Biochemist: This site on the ribosome maturation factor RimM mixes greasy and aromatic side chains with acidic loops, so a minibinder has to cover hydrophobic surface while accommodating charge and exposed backbone.

The target sequence is MALPETAEQVVIGRVIGLWGVQGWVRIYSDTQPPDAIFSYQPWLIGPGQSPYKVLDWRRQGPRLVARLEGIDDPDRASALIDSEILVPRACLPEPDPGRFYWSDLIGARVVNLQDHVFGAVHGLIETGANDVMDIRDETGRSVLIPFVRDQVVKQVDLQSERIVVDWPLEWTEE

The starting binder, our first reference, is RLYVKSGSDLDLRSAREILKALKGEKRRQMFRLKRKFFEKQGEIENIETLEEFERYLDEAARQ

Predicted structure:
Amino acid sequence: MALPETAEQVVIGRVIGLWGVQGWVRIYSDTQPPDAIFSYQPWLIGPGQSPYKVLDWRRQGPRLVARLEGIDDPDRASALIDSEILVPRACLPEPDPGRFYWSDLIGARVVNLQDHVFGAVHGLIETGANDVMDIRDETGRSVLIPFVRDQVVKQVDLQSERIVVDWPLEWTEE
Amino acid sequence: RLYVKSGSDLDLRSAREILKALKGEKRRQMFRLKRKFFEKQGEIENIETLEEFERYLDEAARQ
């Protein structure tokens, strides 16, 4: 069975250090709750995105530690430090209500309540309070709309790749 | 980062943070949009430049 070569992959954490002398690694998790990261496998780690199976894990104080198949000493474990941990998007469940994966929004068409199409989400800009959608029309012009749930973003339909916003067209004109 | 950060309200602090994250033409576009939005809500008056708007937002954030 061949997997799609361009299957979308999503960062769910990072290897941040070592634990002990048997090759355990310390993990920073982006998931909610943090230990849900261990439910999604295999982990793809490093520039080559090599697959690793999580053999065991535990909470160690405020930290999470894991033992990875094939990583049985500190020297091998140290090679993974600072690497991101990725999984195929298909491994992730539907997020909790009201939450959205960054990767799921890319490519979605953004339309307002008056049926004006602004374009497709090209990316998001990280800010302190909320992310800002960088939306590109067919000419490549950028329209910025803040991702503020309920007040601005009224509906996200990931199956149809469509986002409905309460953002009048005249707010985007000079 | 895995999840989108959504915030809860359009407000002066959110506007300030968005402007700080943007550069160049995107920043100027957001300034003009936010100025119009805040003017229509009666929040500001007689703000003409991005610098003036940023100063206003900075002062409001300290209160």

Structural biologist: Every structure and outcome here is computed, with no binder made or assayed. The binder's opening loop lies along target F100 to W102 and D131, its first helix against T127 to N130, and its second near L144 and W171.

Biochemist: What is the verdict on changing the binder by Y3D, L10N, S14I and F37M?

Structural biologist: Detrimental, by prediction. Aspartate at loop position 3 keeps target Y101 but loses the tyrosine's packing on T31, Q32 and R99, and N10 lets go of Q151 and V152. I14 and M37 find new partners. Lost packing may explain it, but no single change can be blamed.

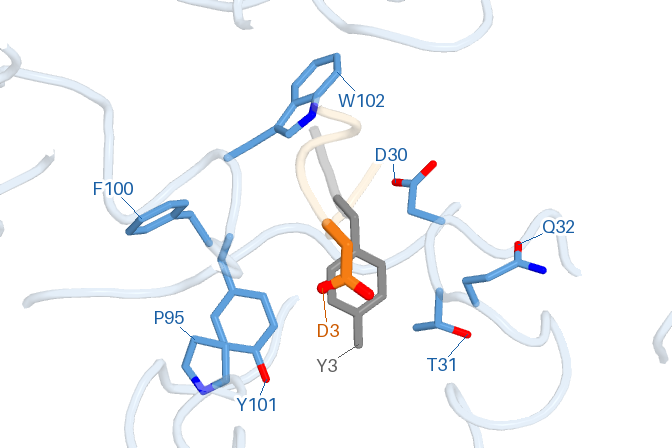
Y3D near target T31, Q32 and Y101, with the old side chain gray, the new one orange and target residues blue. Throughout, dashed lines are the polar contacts of just the one model drawn; the text goes by what most predictions agree on, which may be fewer bonds.

Biochemist: How is binding affected by L2A?

Structural biologist: Negatively, in the model. The backbone hydrogen bond to target W102 survives, but alanine cannot reach I12, D30, T31 and Y101 as leucine does. Backbone pairing alone seems insufficient here.

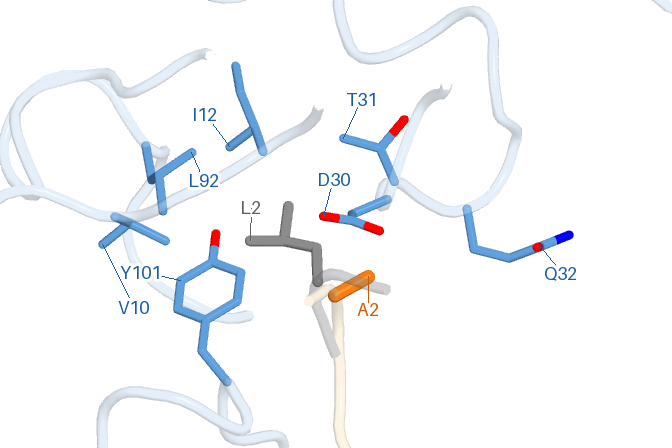
L2A with target I12, D30, T31 and Y101.

Biochemist: Does K36A bind more tightly or more loosely than the reference?

Structural biologist: More tightly, as predicted, so it becomes the reference. In the second helix, lysine only grazes target E170, whereas alanine rests on W167 and W171, and binder K40 gains a salt bridge to D166. Removing a long, charged side chain probably lets the helix settle against the tryptophans.

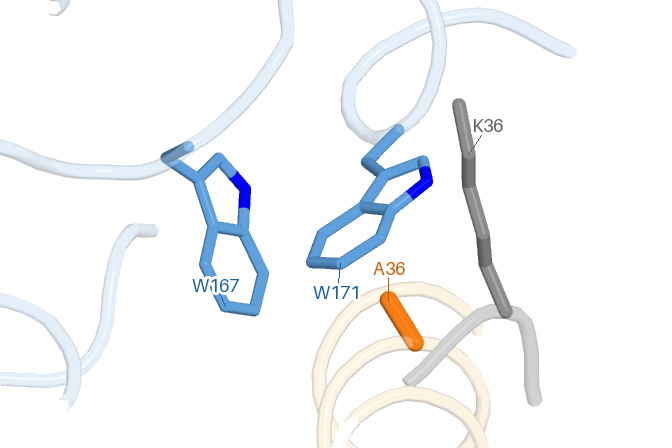
K36A beside target W167 and W171, with the old binder laid onto the new pose.

Biochemist: Up, down or flat for L2H, Y3F and S8F?

Structural biologist: Predicted binding goes far down. The step alters L2 and Y3, which both pack on target T31 and Y101, and enlarges the loosely engaged S8. No reliable pose emerges, so contacts cannot identify the cause.

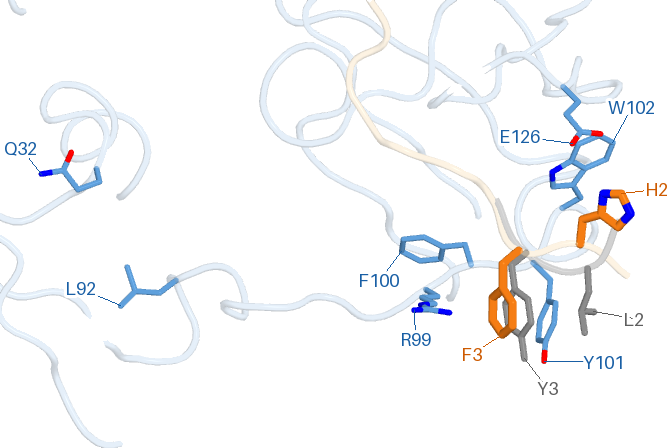
L2H and Y3F near target Q32, Y101 and W102.

Biochemist: Would K5N compromise the binder's hold?

Structural biologist: Yes, it is expected to. Asparagine keeps this loop residue's backbone bonds to target D131 but shifts a hydrogen bond from the backbone of G128 to that of A129. Farther away, the A36 contact with target W167 and the K40 bridge disappear, which may matter more.

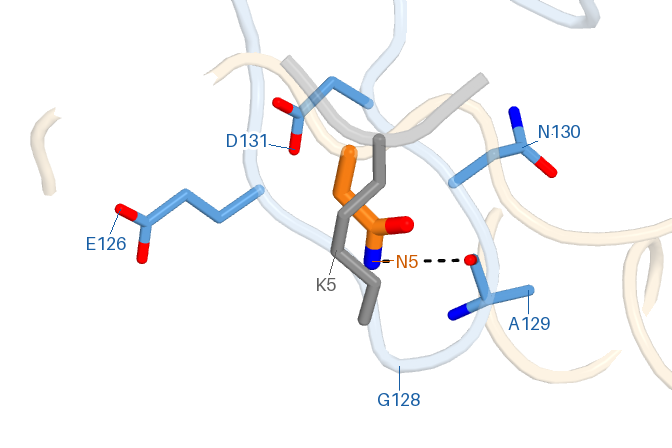
K5N with target G128, A129 and D131.

Biochemist: Your verdict on Y3M, K26S, R32D and F37V?

Structural biologist: Severely detrimental in the prediction, with no trustworthy pose. The step removes the Y3 ring and the side chains that bridge to target D134 and E174. An aspartate facing E174 could be repelled, but the changes are not separated.

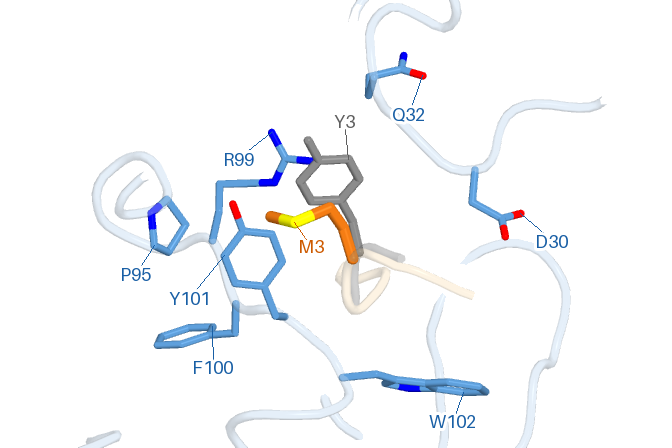
Y3M near target Q32, R99 and Y101.

Biochemist: What does V4F do to binding?

Structural biologist: It is predicted to harm it greatly. Valine pairs its backbone with target F100 and nestles among F100, W102, L105, L124 and F147. Phenylalanine leaves the pose uncertain; I infer that this hydrophobic pocket has no room for a ring.

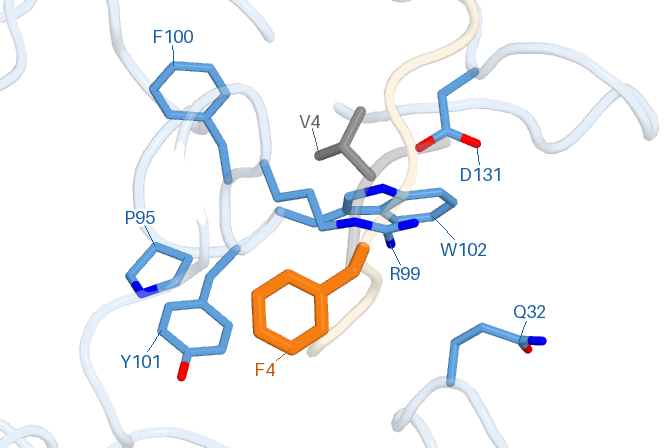
V4F near target F100, W102 and D131.

Biochemist: Tighter or looser with R1Q, L2K, K34G and A36P?

Structural biologist: Looser, the model says. Q1 gives up arginine's salt bridges to target E126 and D131. K2 takes over the E126 bridge but abandons leucine's packing on T31 and Y101. Glycine and proline may also unsettle the second helix, so the cause remains open.

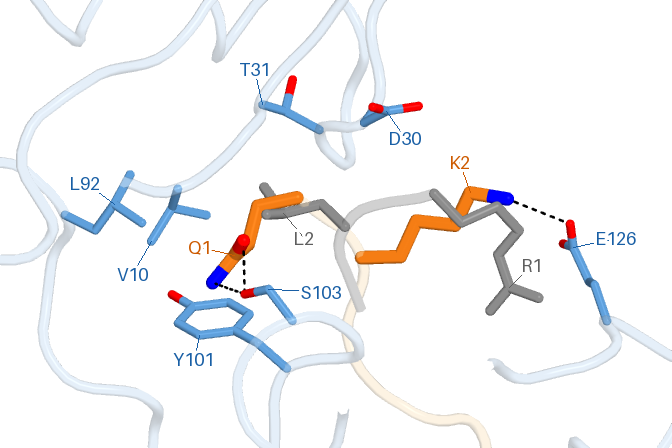
L2K and R1Q with target D30, Y101 and E126.

Biochemist: Up, down or flat for R32V?

Structural biologist: Sharply down, as computed. From the second helix, arginine packs against target E174 and forms a salt bridge with it, while valine scarcely reaches that acidic tail. Length and positive charge both plausibly matter.

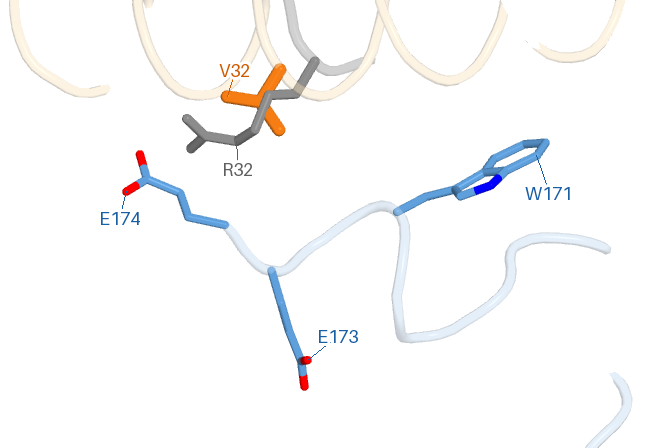
R32V with target W171, E173 and E174.

Biochemist: Would K5N, G7K and L33G together weaken the hold?

Structural biologist: Unlikely; it is predicted to tighten, and this becomes the reference. N5 again bonds to target A129, and the backbone of K7 bonds to N130. With the L33 side chain gone, binder Q29, M30 and F37 gain packing on target V143, P146 and W171, perhaps because the helix reseats. K5N alone is unfavorable, so the gain seems to need one or both companions.

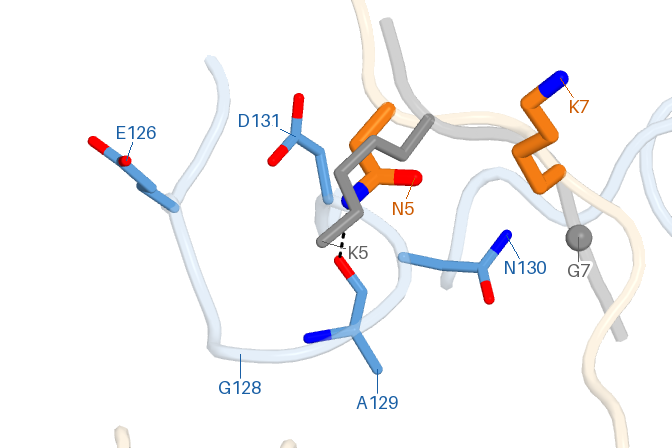
K5N and G7K near target A129, N130 and D131.

Biochemist: And the verdict on S8T, D9E, S14A and K34I?

Structural biologist: Beneficial, by prediction, and all are carried forward. In the loop, T8 now packs on target R149, while E9, A14 and I34 stay peripheral. Binder I18 and M30 pick up target V132 and W167. Snugger hydrophobic packing is plausible, though no change earns individual credit.

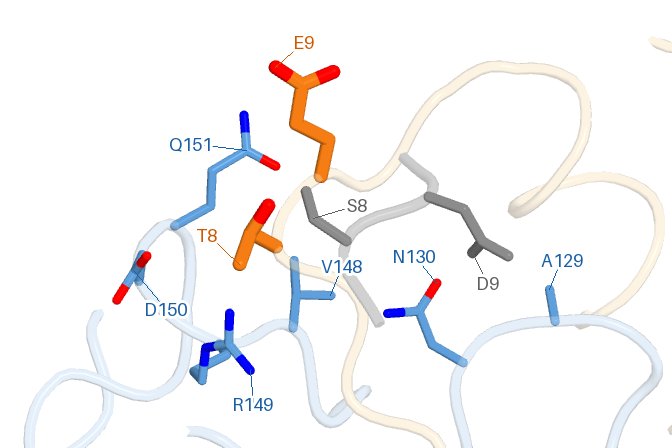
S8T and D9E near target N130, R149 and Q151.

Biochemist: How does binding respond to K26E?

Structural biologist: Hardly at all in the model, so the reference stays. This helix residue loses its salt bridge to target D134 but escapes the like charge of R136, and still packs on L144. With opposite charges nearby, the effects may cancel.

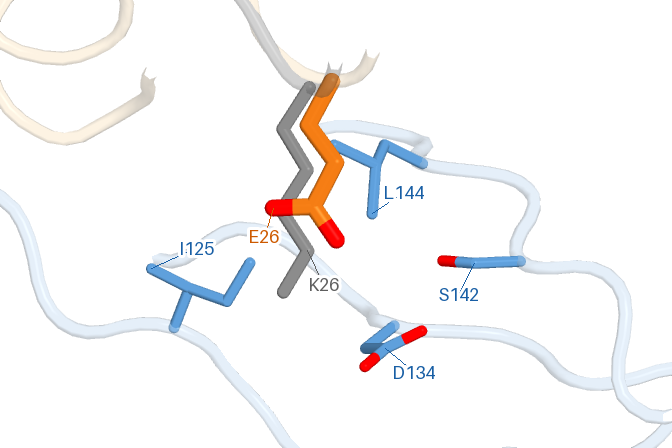
K26E with target D134 and L144.

Biochemist: Is E9K tighter or looser?

Structural biologist: Neither; predicted binding is about equal, and E9 stays. Either side chain merely brushes target N130, V148 and Q151, which is probably why charge matters little at this loop position.

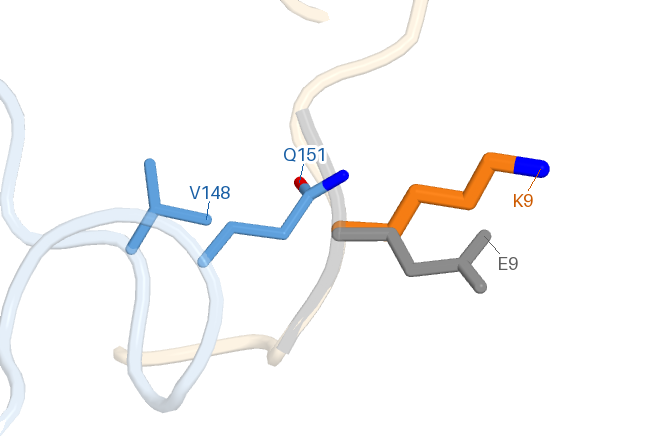
E9K beside target V148 and Q151.

Biochemist: Up, down or flat for L10F, M30Y and A36I?

Structural biologist: Flat, as computed, leaving the reference unchanged. F10 adds packing on target N130 and P146, and I36 keeps W171, but Y30 loses methionine's fit among V132, L144, P146 and W167. Gains and losses may balance.

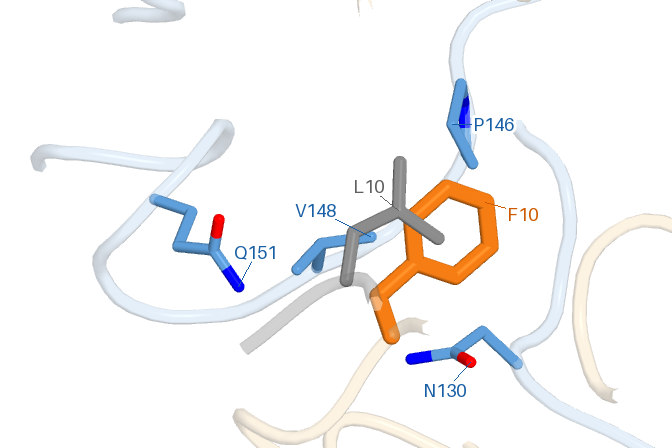
L10F with target N130, P146 and V148.

Biochemist: Would R1Y, L2V, K7E and F37W loosen the hold?

Structural biologist: Unlikely; the predicted hold is about the same, and they are not kept. Y1 forfeits the salt bridges but covers target T31, L92 and Y101, perhaps replacing packing that V2 gives up. E7 preserves the backbone bonds to N130 and R149, and W37 keeps phenylalanine's partners.

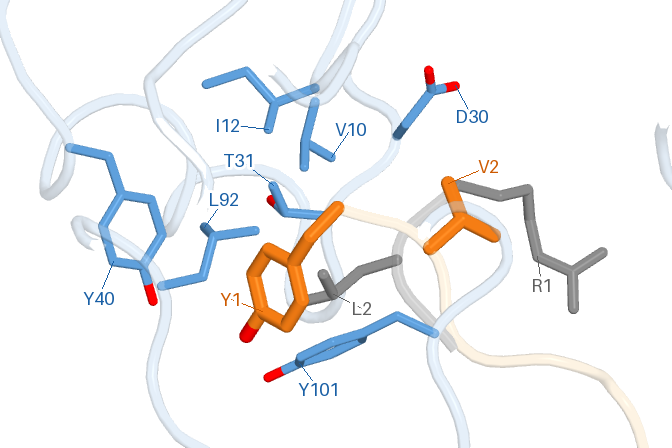
R1Y and L2V near target T31, L92 and Y101, with the old binder laid onto the new pose.

Biochemist: What is the verdict on A36G?

Structural biologist: Neutral in the prediction, so alanine stays. Glycine loses most of the contact with target W171 at no evident cost. That suggests the benefit of K36A comes more from removing lysine than from alanine's packing.

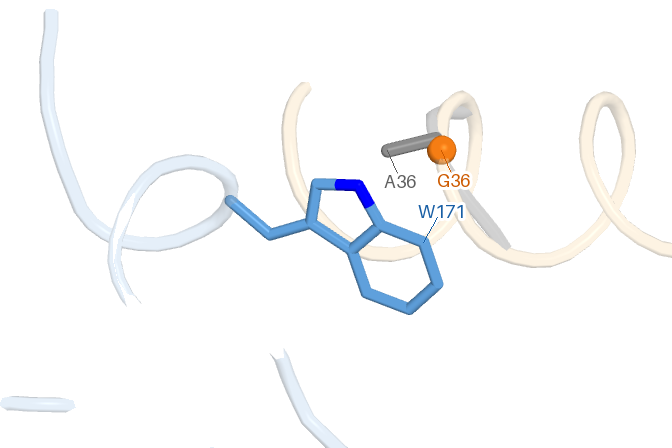
A36G beside target W171.

Biochemist: Which design is best overall?

Structural biologist: The one carrying K5N, G7K, S8T, D9E, S14A, L33G, K34I and K36A, predicted to bind far better than the start, with a confidently modelled interface.

Its sequence is RLYVNSKTELDLRAAREILKALKGEKRRQMFRGIRAFFEKQGEIENIETLEEFERYLDEAARQ

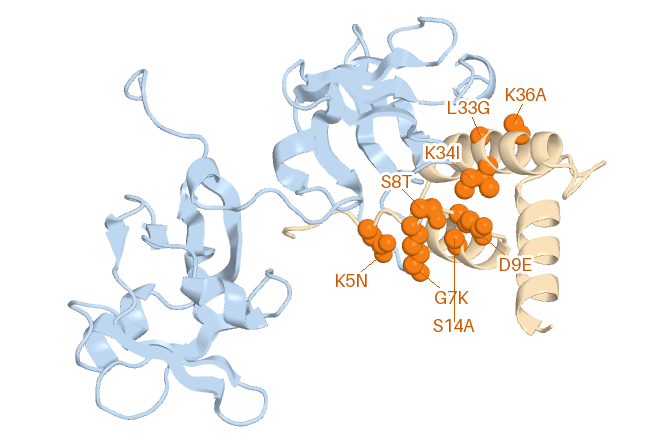
The final complex, with the target pale blue, the binder pale orange and side chains that differ from the start as orange spheres.

Biochemist: So what does this target want from a binder?

Structural biologist: The predictions favor an opening loop that pairs its backbone with target F100, W102 and D131. It needs a compact hydrophobe at binder position 4 and, probably, leucine-like bulk at 2 unless a neighbor compensates. Tyrosine at 3 stays throughout, though no step changes it alone.

In the second helix, they favor arginine at 32 facing target E173 and E174, and no lysine at 36 beside the tryptophans. M30 and F37 cover the hydrophobic patch around W167, and G33 lies close to W171, although their individual contributions are not isolated. Positions 9 and 26 tolerate either charge. Avoid a ring at 4, trimming 2 to alanine, valine at 32, and asparagine at 5 on its own.